Researcher: The target is a DUF6869 domain-containing protein from Pseudomonadota: MESLSPSEIAEKWIQAWSGTEPPAVGAGVGASRLDWELPRENQELCLESIINVLARIDGSSLNRLLSVLAAGSLEDLLAVNGYVVVEQVEVLARRSLELRLLLNGVWDRTIKPDVLSKLAKYRNQRW

The starting design is a 64-residue minibinder: SLFEEGLEVMRQVPKEERKEKLMEIAKTLRAYAVAQGDEEAAEKFQDLLENGIDKFLAKEEAAQ

The predicted pose of the binder on its target:
Amino acid sequence: MESLSPSEIAEKWIQAWSGTEPPAVGAGVGASRLDWELPRENQELCLESIINVLARIDGSSLNRLLSVLAAGSLEDLLAVNGYVVVEQVEVLARRSLELRLLLNGVWDRTIKPDVLSKLAKYRNQRW
Amino acid sequence: SLFEEGLEVMRQVPKEERKEKLMEIAKTLRAYAVAQGDEEAAEKFQDLLENGIDKFLAKEEAAQ
């Protein structure tokens, strides 16, 4: 099993979602490990890969890739492993407007109230 | 509708596939619906993920 770096994971994810159609249209699903595996099985790599996506795209205003990243990978990370990662996410959000923008696109429905409470001050402009 | 189109994609997954695969597909379709600005479809896929995959599987099994 080959180990991909966060940068390589981010690049593959961006390539998969940059087309006009979703990876799942037709036959294929799970175009990148970031979409399903990493939020559930490797929280640190997941978060690092999300940060690498933000470093590679225009994260200063809403766009299609930010919407997918928020609703997909980040939401799942917080839903499945929120207690494990929430403090690291807080630290990063203090200094990243891009991560704050992303956090505002995450839906509350599947995330534990305690996790939501710790992130609340970064999520005042939910989209 | 995008939701109905997504359900058709899910119906084409081989029956021997595990529930987890259908959940992965539904999650991807929700992310796509969000990207398209289709809040209604996004909400319906989220409802499916939370409450409906077991019902979807049972319905497809009964249709055989």

How does it sit?

Modeller: The structures and binding changes here are all computed, with nothing measured. Binder helix 2 supplies most of the interface. Its E20, M23 and E24 gather around target W36, while T28 and A31 rest against target W17. Its K27 forms salt bridges with target E75 and D76, and its R30 also pairs with E75. Helix 3 meets a target loop carrying W107, R109 and T110.

Researcher: What does E50->R do to the binder?

Modeller: It is predicted to weaken binding. On helix 3, E50 pairs with target R109 and touches T110. The arginine cannot be placed reliably, but it probably turns an attraction to R109 into repulsion.

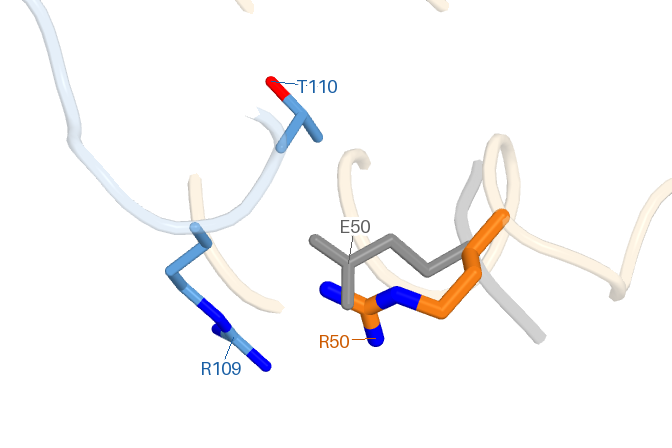
E50->R is shown near target R109 and T110, with the old side chain gray, the new one orange and target residues blue. Here and below, any dashes link polar atoms that lie close in one sampled model; the discussion ignores those that don't recur across predictions.

Researcher: And K59->L?

Modeller: This mutant scores above the start and becomes the best design so far. Neither residue at this helix 3 position keeps a contact with the target. Elsewhere, binder L2 gains target P22 and binder V34 loses target S67, which does not clearly explain the improvement.

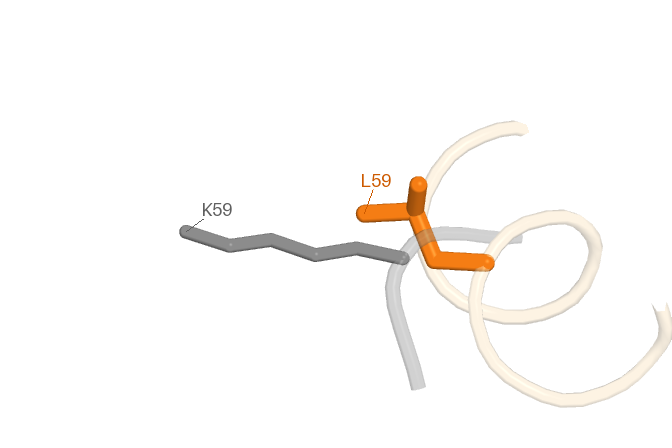
K59->L is shown, with no target residue close enough to draw.

Researcher: With L59 carried forward, what about T28->Q?

Modeller: Predicted binding is about unchanged, so threonine stays. Glutamine keeps this helix 2 position against target W17 and adds hydrogen bonds to the backbone of P23 and G26. Those bonds may only repay the cost of taking polar groups out of water.

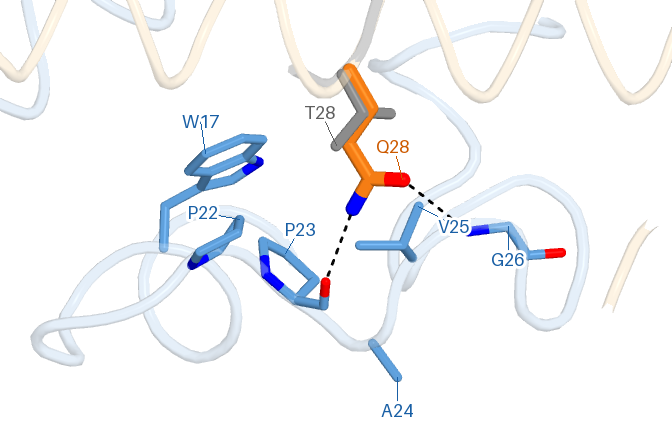
T28->Q appears with target W17, P23 and G26.

Researcher: How does A35->L fare?

Modeller: It underperforms in silico. On helix 2, alanine only grazes target R64, S67 and V68, whereas leucine presses against W17, R64 and V68. However, binder K27 loses its hydrogen bond to target A71, and binder E20 its packing against target W36, suggesting that the bulk shifts the helix.

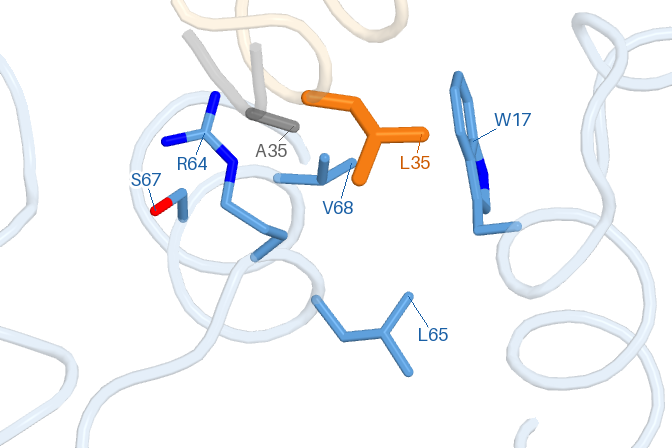
A35->L is drawn among target W17, R64, S67 and V68.

Researcher: What about E24->W, on the same helix?

Modeller: That is computed to be unfavorable. Glutamate lies against target W36, while tryptophan meets target A24, V29 and D35 instead. Binder K27 also loses W36, so the new contacts seem a poor exchange for the packing around that ring.

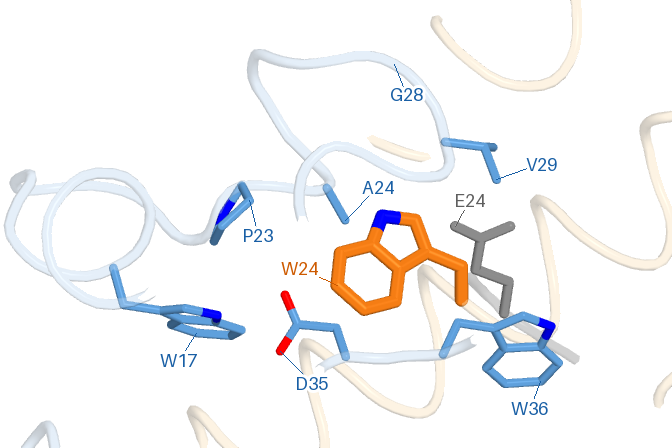
E24->W is shown with target A24, V29, D35 and W36.

Researcher: And E43->R, on helix 3?

Modeller: The mutation is expected to hurt. Both side chains lean on target W107, so the contacts do not explain it. A positive charge near target R109 is one possible cause.

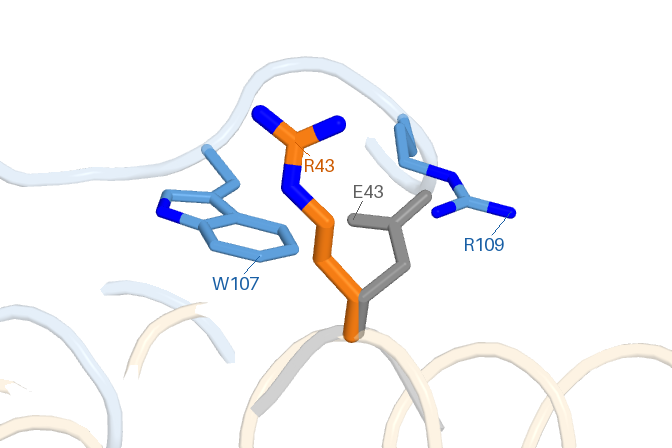
E43->R appears beside target W107 and R109.

Researcher: What happens with E20->I?

Modeller: It scores level with the best design so far and is not kept. Isoleucine still touches target W36 but cannot make glutamate's hydrogen bond to it. Hydrophobic contact with the ring may make up the difference.

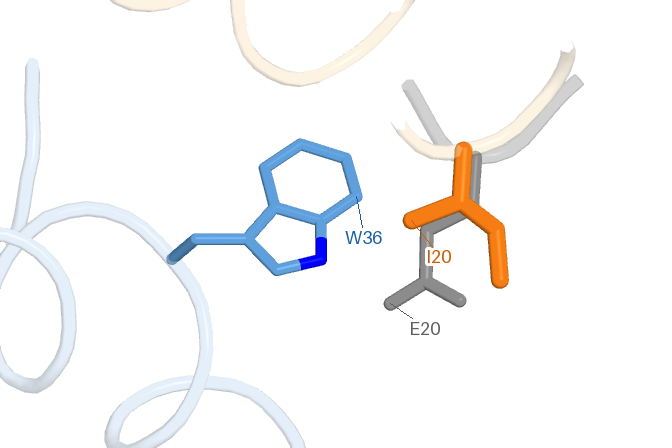
E20->I is drawn next to target W36.

Researcher: And L29->F?

Modeller: Computed binding hardly moves, so leucine remains. From helix 2 it brushes target P22 and V25, while phenylalanine settles against P22. Aromatic rings often pair well with proline, but this one brings no evident benefit.

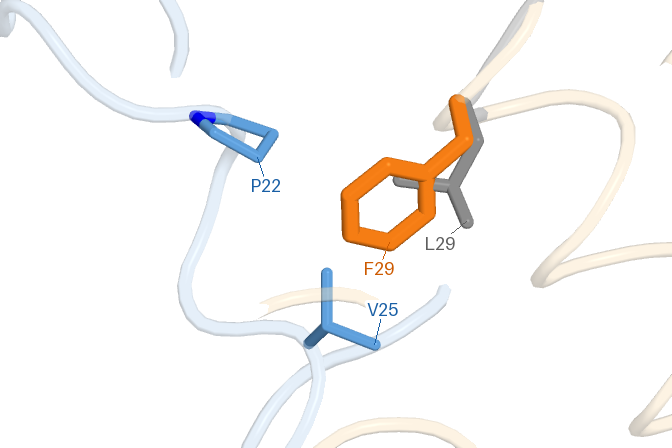
L29->F is shown near target P22 and V25.

Researcher: What does A31->F do?

Modeller: It scores below the best design so far. Midway along helix 2, alanine scarcely reaches target W17, V68 and A71. Phenylalanine engages target W17, D35, V68 and G72, but binder K27 loses its hold on target A71 and G72 and sits near the target's positive R40. The rigid ring may fill the space at its neighbor's expense.

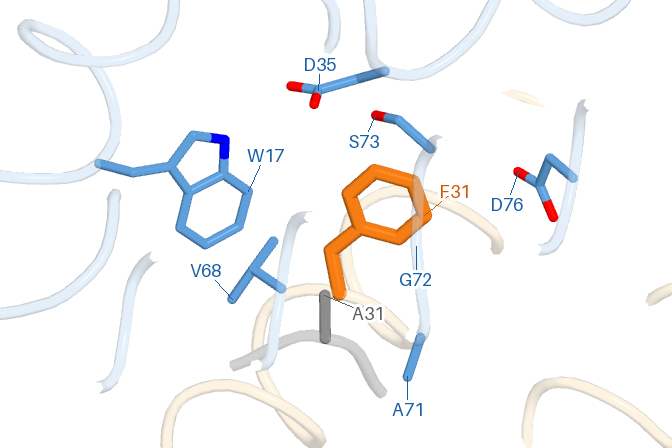
A31->F appears among target W17, D35, V68, A71 and G72.

Researcher: How about K21->N?

Modeller: Binding is predicted to weaken. Lysine only skims target G26, the shorter asparagine has no lasting contact, and binder L2 loses target P22. Such small changes leave the cause unclear, though asparagine's poor fit to helices could contribute.

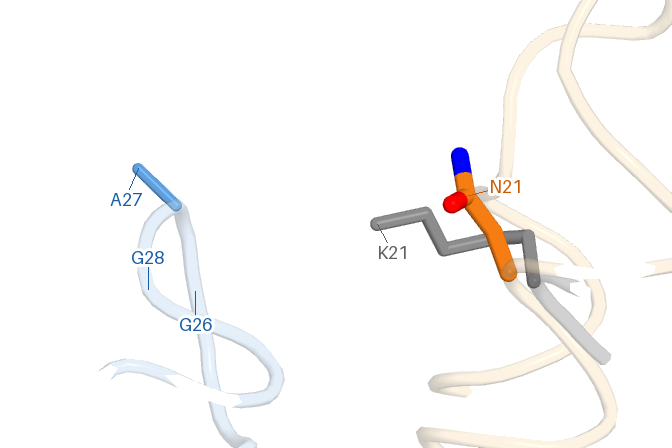
K21->N is drawn with target G26, A27 and G28.

Researcher: And A31->M?

Modeller: This is predicted to strengthen binding, and it joins L59 in the best design so far. Methionine reaches target W17, D35, V68 and G72, just as phenylalanine does, yet binder K27 keeps its contacts. Binder V34 and A35 gain target S67 and W17 respectively, although binder E20 lets go of target W36. A flexible hydrophobic chain apparently fits where a ring is awkward.

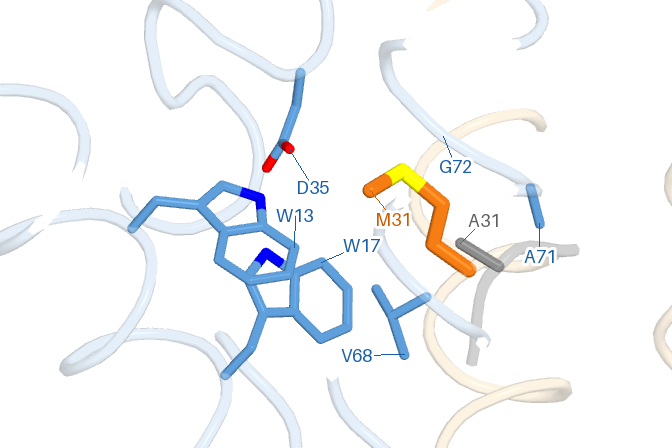
A31->M is shown among target W17, D35, V68 and G72.

Researcher: On that background, what does R30->I do?

Modeller: The change is computed to be unfavorable. Arginine forms a salt bridge with target E75, hydrogen-bonds to the A71 backbone and lies against W107. Short, uncharged isoleucine does none of this, and binder K27 also loses its bridge to target E75. Breaking that network is the likely cost.

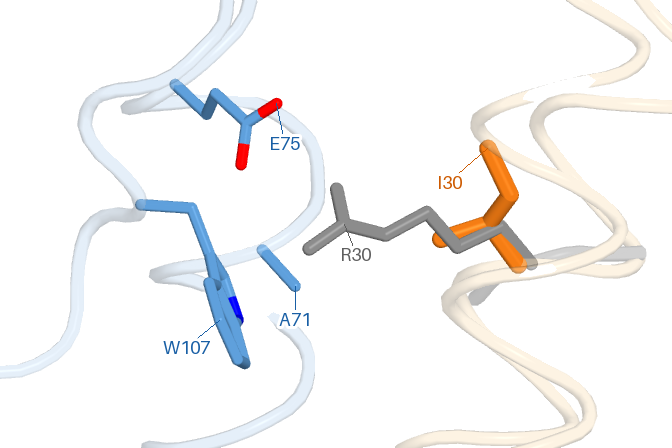
R30->I appears with target A71, E75 and W107.

Researcher: What about T28->Q again, now alongside M31?

Modeller: It outperforms the best design so far in silico and is carried forward. Here threonine makes only glancing contact with target W17, V25 and G30, while glutamine hydrogen-bonds to the G26 backbone. Binder V9 also reaches G26 and binder E20 regains target W36, though binder R30 loses its bond to target A71. Since the mutation is neutral alongside A31, its value appears to depend on its neighbor one helical turn away.

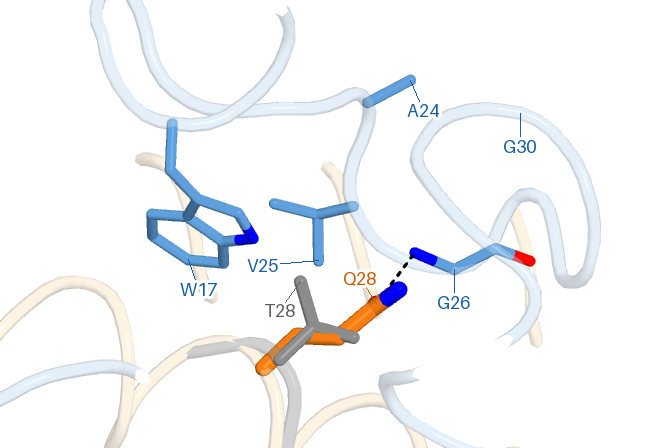
T28->Q is drawn near target W17, V25, G26 and G30.

Researcher: And M23->E?

Modeller: That mutant is expected to bind less well. Either side chain touches target W36, but with glutamate, binder E20 loses W36 and binder V9 loses target G26. A carboxylate probably suits the ring less than methionine does, especially beside the binder's acidic E20 and E24.

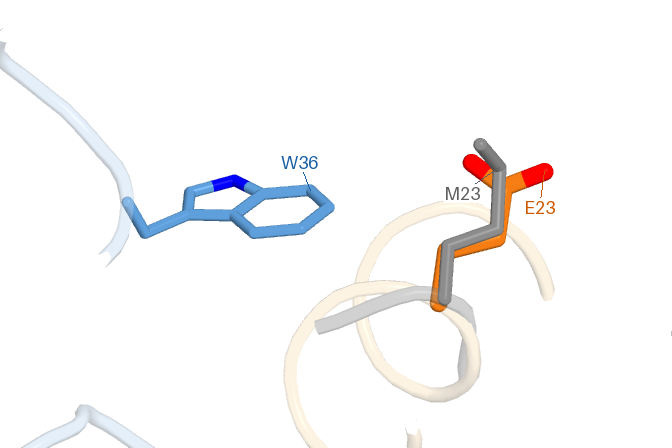
M23->E is shown beside target W36.

Researcher: How does I25->N compare?

Modeller: It scores far below the best design so far. Isoleucine nestles against V25 and G26 in a target loop, whereas asparagine hardly reaches G26. Binder K21 and Q28 lose their hydrogen bonds to that glycine's backbone, and binder V9 loses its contact too. The hydrophobic side chain may hold the loop where those bonds can form.

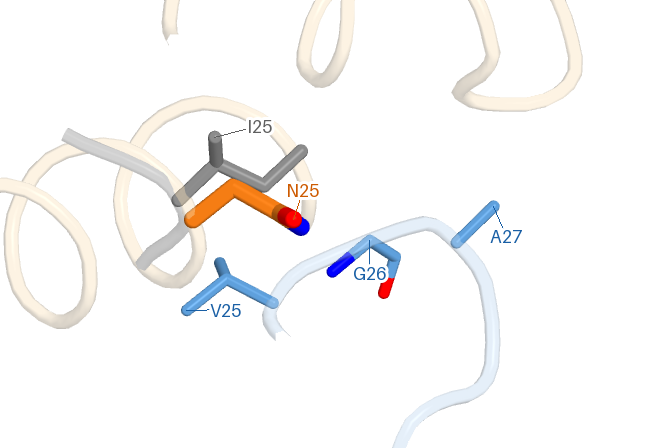
I25->N appears with target V25, G26 and A27.

Researcher: And M31->N?

Modeller: It is predicted to weaken binding greatly. Asparagine keeps target W17 but gives up D35, V68 and G72, and binder K27 loses target G72 and E75. It is probably too short and polar for the space methionine fills.

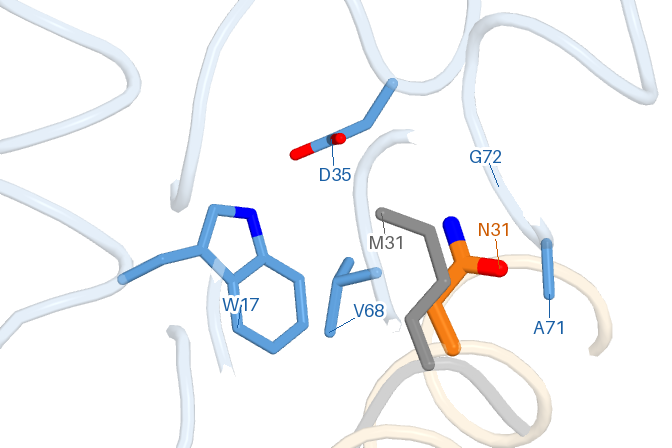
M31->N is drawn among target W17, D35, V68 and G72.

Researcher: Which design is best overall?

Modeller: The one with T28->Q + A31->M + K59->L, which scores far above the start in silico: SLFEEGLEVMRQVPKEERKEKLMEIAKQLRMYAVAQGDEEAAEKFQDLLENGIDKFLALEEAAQ

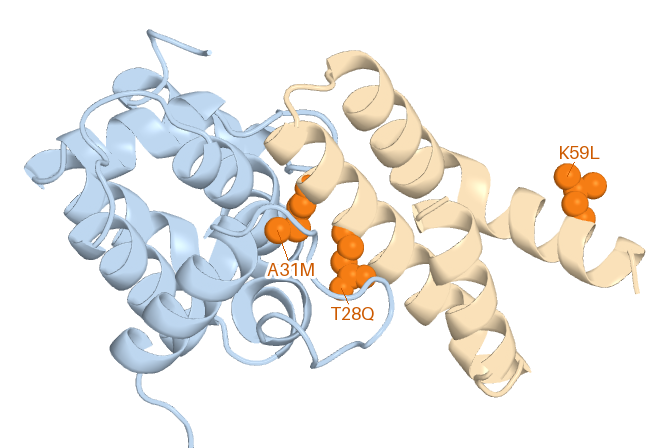
The final complex has the target in pale blue and the binder in pale orange, with side chains that differ from the start as orange spheres.

Researcher: So what does this target want from a binder?

Modeller: The predictions favor an interface carried by helix 2, with flexible, hydrophobic M31 between target W17 and V68 and hydrophobic I25 against target V25 and G26. With M31 present, they favor Q28 bonding to that loop's backbone, as binder K21 does. Long, positive K27 and R30 suit the target's acidic patch at E75 and D76, while binder M23 and E24 cover target W36. On helix 3, acidic residues at 43, 47 and 50 complement target R109, and L59 is favored for unclear reasons.

Binder positions 20 and 29 tolerate the hydrophobic replacements tried. The predictions disfavor asparagine at 21, 25 or 31, arginine at 43 or 50, glutamate at 23 and isoleucine at 30. They also disfavor tryptophan at 24, phenylalanine at 31 and leucine at 35, bulky residues that gain contacts of their own while their neighbors lose some.